Nanobody design against an FeS cluster biogenesis protein

The target is an FeS cluster biogenesis domain-containing protein from unclassified Rickettsiales, possibly one domain of it: MTAIVQLTETAKEHMATMLKEHDKPAIRLGLKGGGCAGFKYEWSLEDEIRSDDEQIKVDGGLFVVDPASVMYLLGTTIDYKKEVFGSYFDIKSPNATSSCGCGESVGF

The starting binder is a 125-residue nanobody: QVQLVESGGGSVQAGGSLRLSCAASGQISNIVAIGWFRQAPGKEREGVAALNKESGRTYYADSVKGRFTVSLDNAKNTVYLQMNSLKPEDTALYYCAALIVIEYSGYTNTMEWYWGQGTQVTVSA

Folding the sequences together gives this model.
């Protein structure tokens, strides 16, 4: 089965850690308008899961994306990187046409 | 290679309906999702509706939910966007886009978007 939003094993492992540490059932990725490139990735830990969310199982809960944000995340691969300068989720989207120099916003 | 040809755009008065078509040809077996995006003058391109080809699951922008319906005709390899209760705010150039797997892997696949040239929709008050 071909996943339309792909999580690496390291991303799944870190999401599981966050859910356990914060005692939450779900972690959400969404896009909001704003930022220098037009859209901004937003991460949150959620108490509620909607039936229309795109849901991917991880240990201890779910990774979720609202339906409107899914359209912008189709074909993405989400990794978790540990670098000398910090650790972060690395979102590689084939649909993005631009990004802000800070890496916090994306255009389509 | 996949080719996408949009049709069905035009002018309509507010409250009217239009049906856009996106005919896909070429290596269509590698398509995993097809969607509709739109861009109005001076605005960012935004997602409108999309369909997961394997699961049949559909996704909609909040601004069109309940008014627009995306569907697939497998026999014709054609994706439709039925647009009802149109508003002037829906005026835009509408693009069909297909998400294609270009390299399969045991871990994560490599995917690319292929875009049509767009079809204009104009909704007058």
């Amino acid at each position: 089965m071909t996943a339309i939003v792909q999580l690496t094993e390291t991303a799944k492992e870190h999401m599981a850690t966050m859910l356990k540490e914060h005692d939450k059932p779900a972690i959400r990725l969404g896009l909001k308008g704003g930022g220098c490139a037009g859209f901004k990735y937003e991460w949150s830990l959620e108490d509620e899961i909607r039936s229309d969310d795109e849901q991917i199982k991880v240990d201890g809960g779910l990774f979720v994306v609202d339906p409107a944000s899914v359209m912008y995340l189709l074909g993405t691969t989400i990794d978790y990187k540990k670098e000398v300068f910090g650790s972060y989720f690395d979102i590689k989207s084939p649909n993005a046409t631009s990004s802000c120099g800070c890496g916090e916003s994306v255009g389509f | 290679q996949v080719q996408l040809v949009e049709s069905g755009g035009g002018s309509v008065q507010a409250g009217g309906s239009l049906r856009l078509s996106c005919a896909a040809s070429g290596q269509i077996s590698n398509i995993v999702a097809i969607g509709w995006f739109r861009q109005a003058p001076g605005k960012e391109r935004e997602g409108v509706a999309a369909l997961n080809k394997e699961s049949g699951r559909t996704y909609y922008a909040d601004s069109v939910k309940g008014r627009f319906t995306v569907s697939l005709d497998n026999a014709k390899n054609t994706v439709y966007l039925q647009m009802n209760s149109l508003k002037p705010e829906d005026t835009a150039l509408y693009y069909c886009a297909a998400l294609i797997v270009i390299e399969y892997s045991g871990y994560t696949n490599t995917m690319e978007w292929y875009w049509g040239q767009g079809t204009q929709v104009t909704v007058s008050a």

The site combines the target's N-terminal stretch, an acidic patch from Asp52 to Glu54, a largely nonpolar surface from Pro67 to Gly75, and a loop bearing Pro94 and Asn95. The nanobody's CDR1 meets the N-terminus, CDR2 reaches the acidic patch and the helix beginning at Pro67, and CDR3 covers Gln6, Leu74 and that loop. Numbering is sequential along each chain, not by an antibody scheme, and both chains have a Glu54.

All structures and outcomes here are a prediction model's judgment of the interface, and none is a laboratory measurement. Each candidate carries substitutions in the binder and is compared with the parent sequence, the best design up to that point.

1. A50F/Y59W leaves the prediction about unchanged. In CDR2, Phe50 rests against the target's Met71 and Leu74, which alanine only grazes. Trp59 keeps tyrosine's contacts with target Ile4, Pro67 and Val70 and adds Met71 and Leu74, but loses the hydrogen bond to target Glu54. The extra nonpolar contact may offset the lost bond. The parent sequence stays.

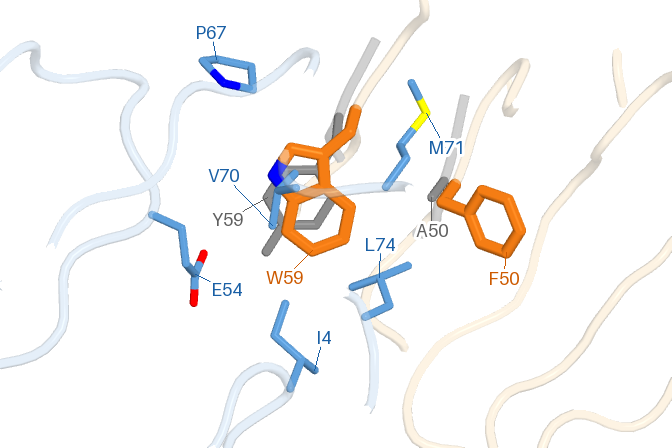
Y59W and A50F, with old side chains gray and new ones orange, near target Ile4, Glu54, Pro67, Val70, Met71 and Leu74 in blue. Each close-up shows one of several predicted models, with close polar atoms joined by dashes; some don't hold up in repeat predictions, and the text doesn't count them.

2. V32H/E54T is strongly disfavored by the calculation. In the parent sequence, Val32 of CDR1 lies against target Thr2, and the binder's Glu54 in CDR2 against target Met1. The model cannot place this candidate reliably, so its contacts are unknown. Histidine may be too polar or bulky at 32, or threonine too short at 54.

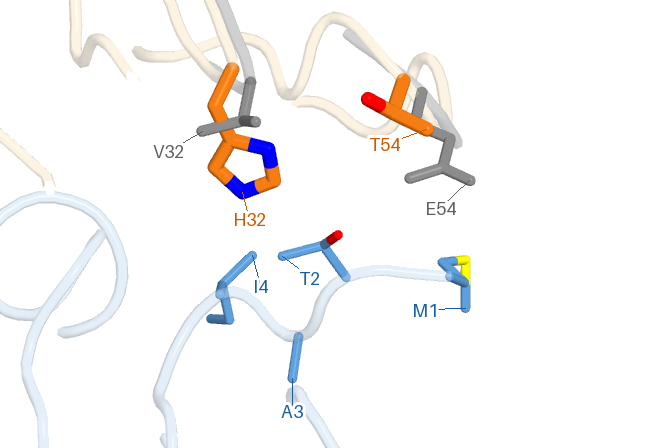
V32H and E54T beside target Met1, Thr2, Ala3 and Ile4.

3. R57H/Y59H underperforms badly in silico. The parent's Arg57, in CDR2, hydrogen-bonds to the backbone of target Asp52 and Asp53 and forms a salt bridge with target Glu54. Histidine is shorter and mostly uncharged, and at 59 it offers less nonpolar surface than tyrosine. No dependable pose emerges, plausibly because two neighboring supports change together.

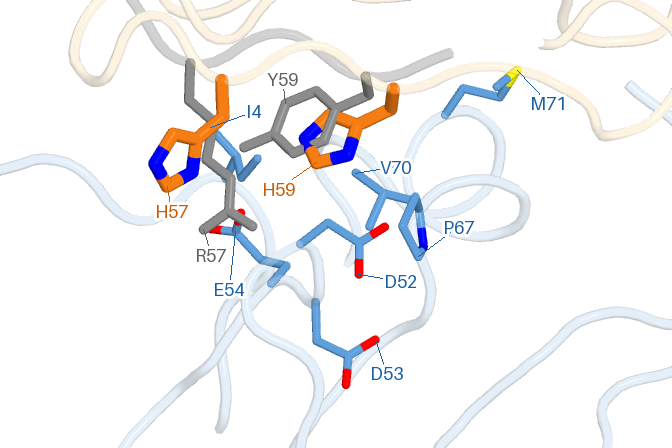
Y59H and R57H with target Ile4, Asp52, Asp53, Glu54, Pro67, Val70 and Met71.

4. For R57Y/Y104L, the predicted effect is negative, and the binding mode becomes uncertain. Tyrosine at 57 cannot supply a positive charge to the target's acidic patch. Since Tyr104 in CDR3 only brushes target Thr2, losing the arginine is the likelier cause, although the pair does not prove it.

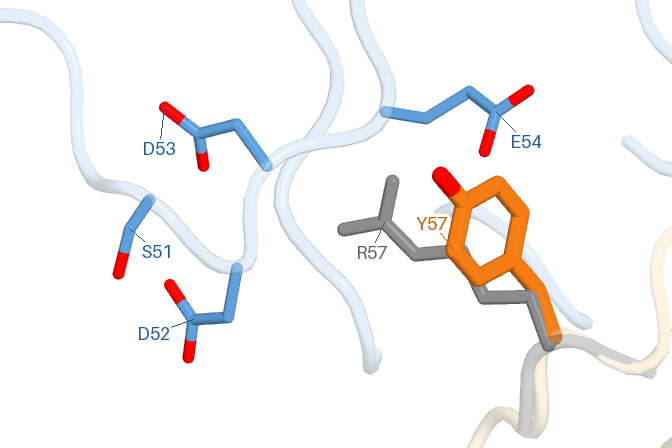
R57Y near target Ser51, Asp52, Asp53 and Glu54.

5. The calculation heavily disfavors N52S/Y59R. The parent's Asn52, in CDR2, has only a glancing contact with target Ile4, whereas Tyr59 covers Ile4, Pro67 and Val70. Arginine might seem a good partner for target Glu54, but it would bring charge onto that nonpolar surface. With no trustworthy pose, this remains an inference.

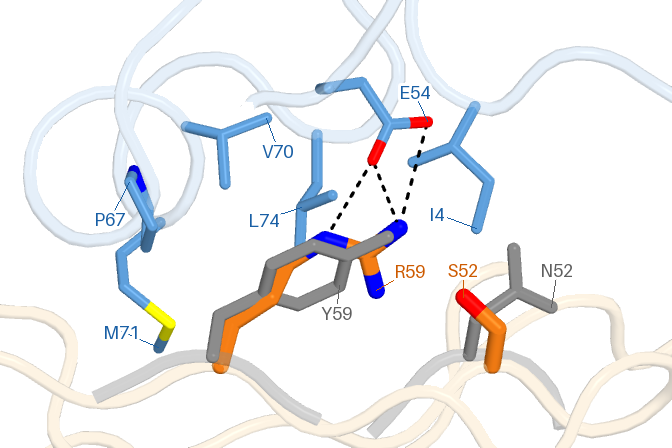
Y59R and N52S with target Ile4, Glu54, Pro67, Val70, Met71 and Leu74.

6. N52V/N109L underperforms in silico. Val52 makes fuller contact with target Ile4 than asparagine does, and Leu109 in CDR3 retains the backbone hydrogen bond to target Gln6. These contacts do not account for the decline. Both substitutions remove a polar amide, which might matter to the loops' own shape or hydration.

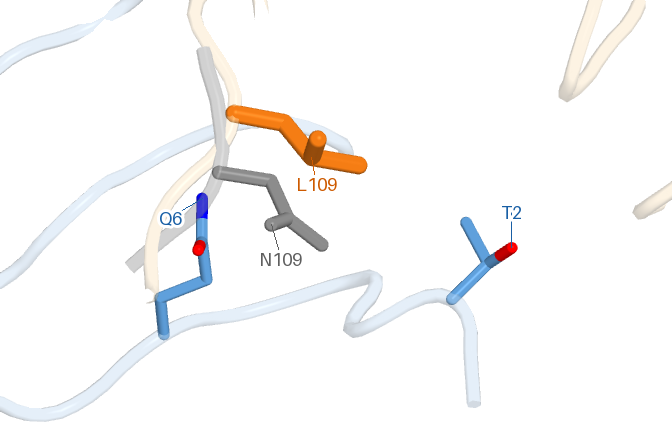
N109L beside target Thr2 and Gln6.

7. A50S/Y59F has a negative predicted effect. Ser50, like alanine, scarcely reaches the target's Met71 and Leu74, and it puts a hydroxyl near these nonpolar side chains. Phe59 still covers target Ile4, Pro67 and Val70 but cannot hydrogen-bond to target Glu54. Unlike in candidate 1, there is no added packing that might compensate.

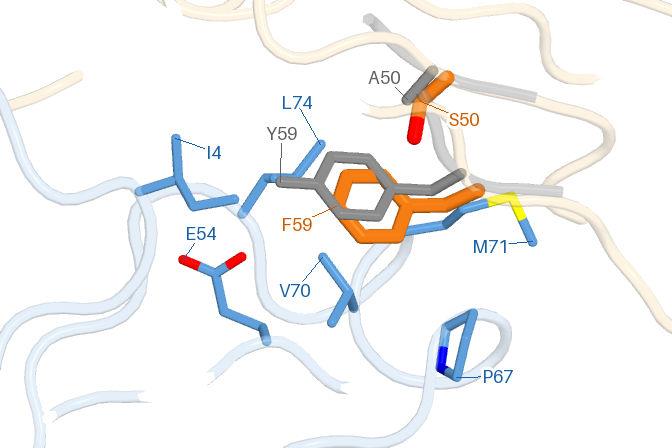
Y59F and A50S with target Ile4, Glu54, Pro67, Val70, Met71 and Leu74.

8. E54R/N109D is roughly neutral in the calculation. Binder Arg54 lies against target Met1 as glutamate does, suggesting that a long side chain of either charge can serve. Asp109 keeps the backbone bond to target Gln6 and adds packing and a hydrogen bond with Thr2. The binder's Val101 and Met111 also reach Thr2, and its Tyr107 bonds to the backbone of target Glu9. More contacts bring no clear gain, so the starting design remains the parent sequence.

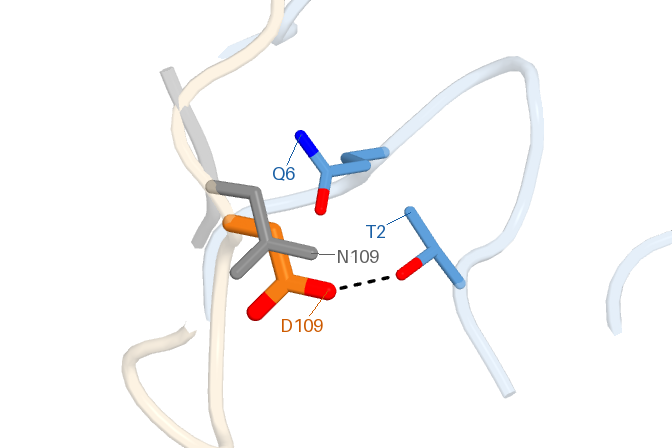
N109D beside target Thr2 and Gln6.

9. T108L/M111Y outperforms the parent sequence in silico. In CDR3, Leu108 meets target Gln6 and Thr77 as threonine does, but with a larger, wholly nonpolar side chain. Tyr111 keeps methionine's contacts with target Gln6 and Gly75 and adds Ile4. Elsewhere, binder Phe37, Glu44 and Ala50 settle against target Tyr72, Gly38 and Met71, respectively, while binder Val32 leaves Thr2 and Tyr59 leaves Ile4. Fuller coverage around Gln6 may explain the gain, but neither substitution can be credited alone. Both are carried forward.

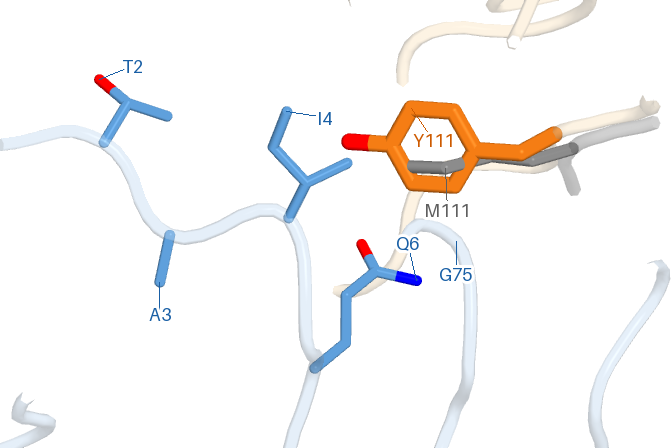
M111Y with target Thr2, Ala3, Ile4, Gln6 and Gly75.

10. The predicted effect of V32F/N109Q is strongly negative. In the current parent sequence, Val32 sits against target Ile4 and Asn109 makes its backbone bond to target Gln6. Both replacements are larger, and the model finds no convincing arrangement of the complex. Crowding against the target's N-terminal stretch is one possibility.

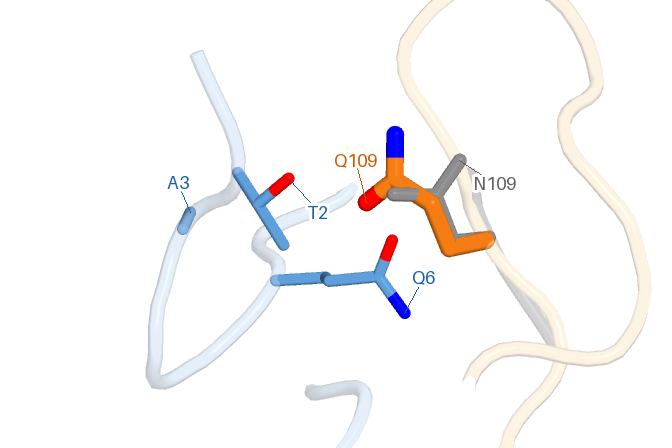
N109Q near target Thr2, Ala3 and Gln6.

11. W113F is favored by the calculation. At this CDR3 position, the parent's tryptophan lies against target Leu74, Pro94 and Asn95 and hydrogen-bonds to the Leu74 backbone. Phenylalanine gives up the bond but keeps the packing. Binder Val32 regains target Thr2, Ala33 meets Leu74, and binder Glu54 touches Met1 again. The smaller ring perhaps lets the whole nanobody seat better. This single substitution joins the parent sequence.

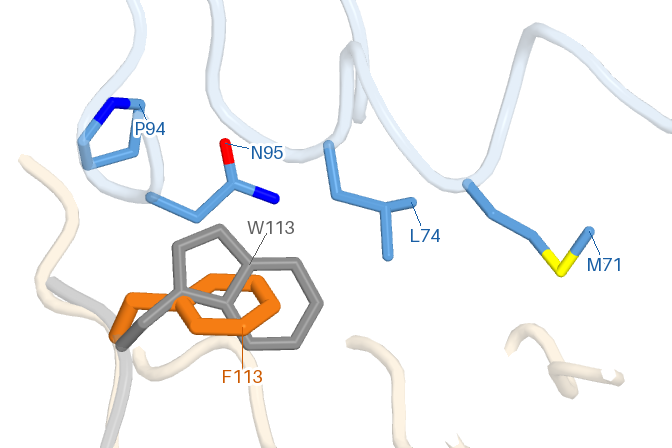
W113F with target Met71, Leu74, Pro94 and Asn95.

12. F113Y is disfavored by the calculation. Tyrosine restores a hydrogen bond to the backbone of target Leu74 and still meets Pro94 and Asn95, but it no longer packs against Leu74. Binder Val32 also loses target Thr2. Both rings that form this bond do less well than phenylalanine, suggesting that a compact nonpolar fit matters more here. Phe113 stays.

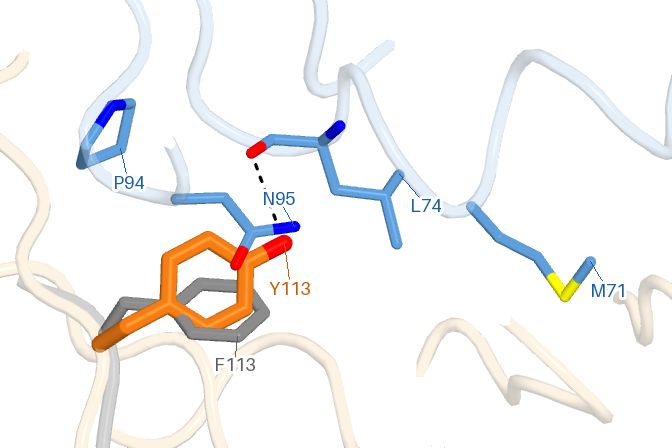
F113Y with target Met71, Leu74, Pro94 and Asn95.

13. R57V/L99F underperforms by a wide margin in silico and yields no reliable pose. Valine has neither the reach nor the charge for arginine's bonds to the target's acidic patch. In CDR3, the parent's Leu99 fits against target Leu74 and Gly75, where a rigid ring may lack room. Either substitution could be responsible.

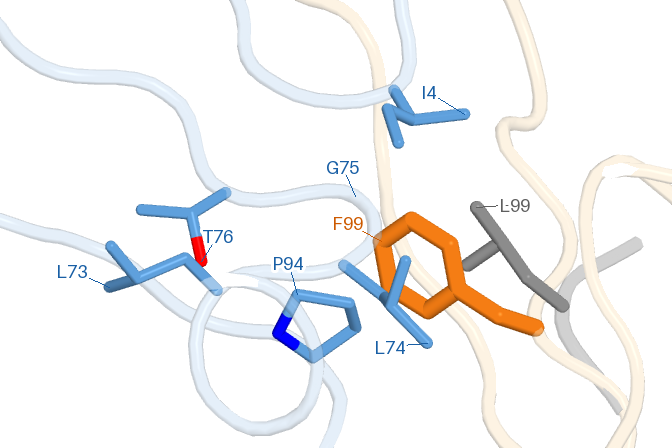
L99F, laid onto the earlier design's pose, with target Ile4, Leu73, Leu74, Gly75, Thr76 and Pro94.

14. Y104K/Y107F gives a negative predicted effect. Lys104 makes no lasting contact with the target, where tyrosine at least grazes Thr2. The parent's Tyr107, also in CDR3, lies along target Thr8 and Glu9 and hydrogen-bonds to the Glu9 backbone. Phe107 retains only the packing on Glu9, so the hydroxyl may help hold this part of the loop in place.

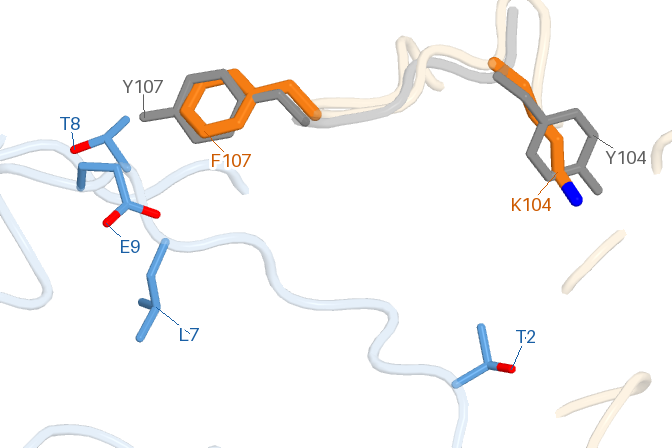
Y107F and Y104K near target Thr2, Leu7, Thr8 and Glu9.

15. S55I/Y59F is sharply disfavored, and the model cannot settle on a pose. Ser55 in CDR2 only skims target Met1, while Phe59 again lacks the hydroxyl that bonds to target Glu54. Candidate 7 keeps a pose with Phe59, so the bulky isoleucine may add to the damage, though the parent sequences differ.

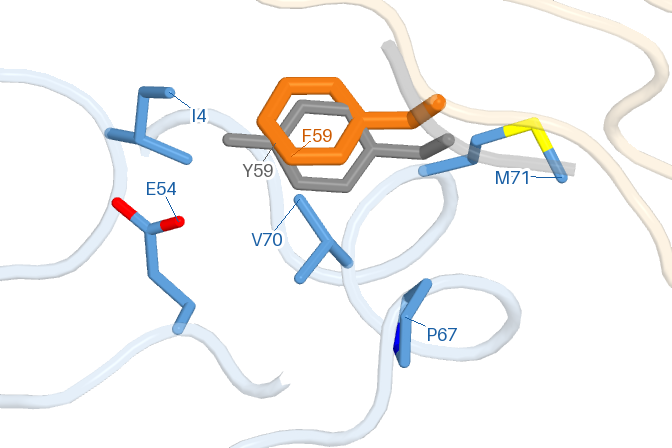
Y59F with target Ile4, Glu54, Pro67, Val70 and Met71.

16. With V32L/A50F, the predicted effect is positive. Leu32 spans target Thr2 and Ile4, where the parent's valine reaches only Thr2. Phe50 extends alanine's contact with target Met71 to Leu74. Binder Glu54 and Tyr104 now pack against target Thr2, and Tyr59 against Met71, while Ala33 loses Leu74 and Tyr111 loses Thr2. Better filling of nonpolar space is a reasonable explanation, but the shares are unknown, and A50F also appears in the neutral candidate 1. Both substitutions are kept.

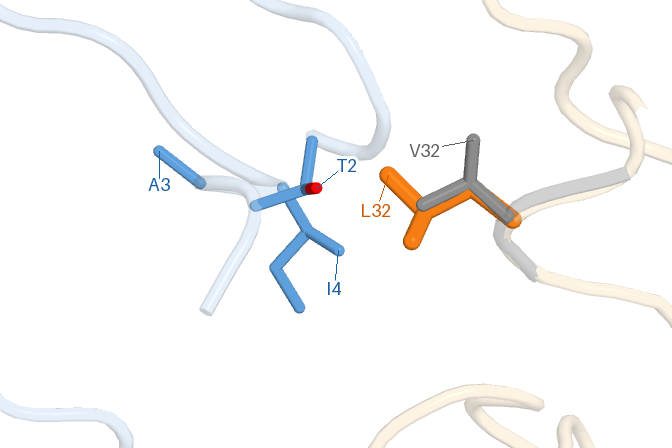
V32L beside target Thr2, Ala3 and Ile4.

The best design overall carries V32L/A50F/T108L/M111Y/W113F. It far outperforms the starting nanobody in silico, and the model is confident of its interface.

Its sequence is: QVQLVESGGGSVQAGGSLRLSCAASGQISNILAIGWFRQAPGKEREGVAFLNKESGRTYYADSVKGRFTVSLDNAKNTVYLQMNSLKPEDTALYYCAALIVIEYSGYLNTYEFYWGQGTQVTVSA

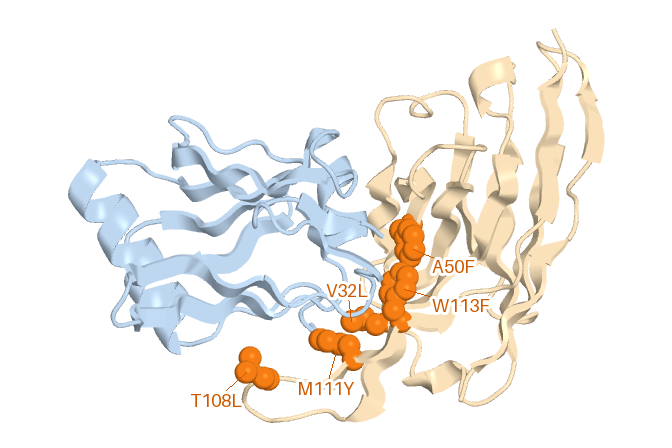
The final complex, with the target pale blue, the binder pale orange and the side chains that differ from the start as orange spheres.

The predictions favor nonpolar coverage of the target's Met71, Leu74 and Gly75, supplied by binder Phe50, Leu99 and Phe113. The clearest evidence is at 113, where phenylalanine outperforms both tryptophan and tyrosine in single substitutions. Along the target's N-terminal stretch, they favor a medium aliphatic side chain, Leu32, over Thr2 and Ile4, and the pair Leu108 and Tyr111 around Gln6, with Tyr111 also bonding to the Ala3 backbone in the final model.

Polar contacts border this packing. The favored design keeps the long, positive Arg57 at the target's acidic patch, the Tyr59 hydroxyl at target Glu54, and Tyr107 at the Glu9 backbone. Binder Glu54 hydrogen-bonds to target Thr2, and the backbones of binder Asn109 and framework Gly47 bond to target Gln6 and Tyr72.

The calculations argue against replacing Arg57, against histidine, arginine or phenylalanine at 59, and against rings at 32 or 99, although all these warnings come from paired substitutions. They also caution against choosing a side chain simply because it adds a hydrogen bond, since on this target the predicted gains more often accompany a closer nonpolar fit.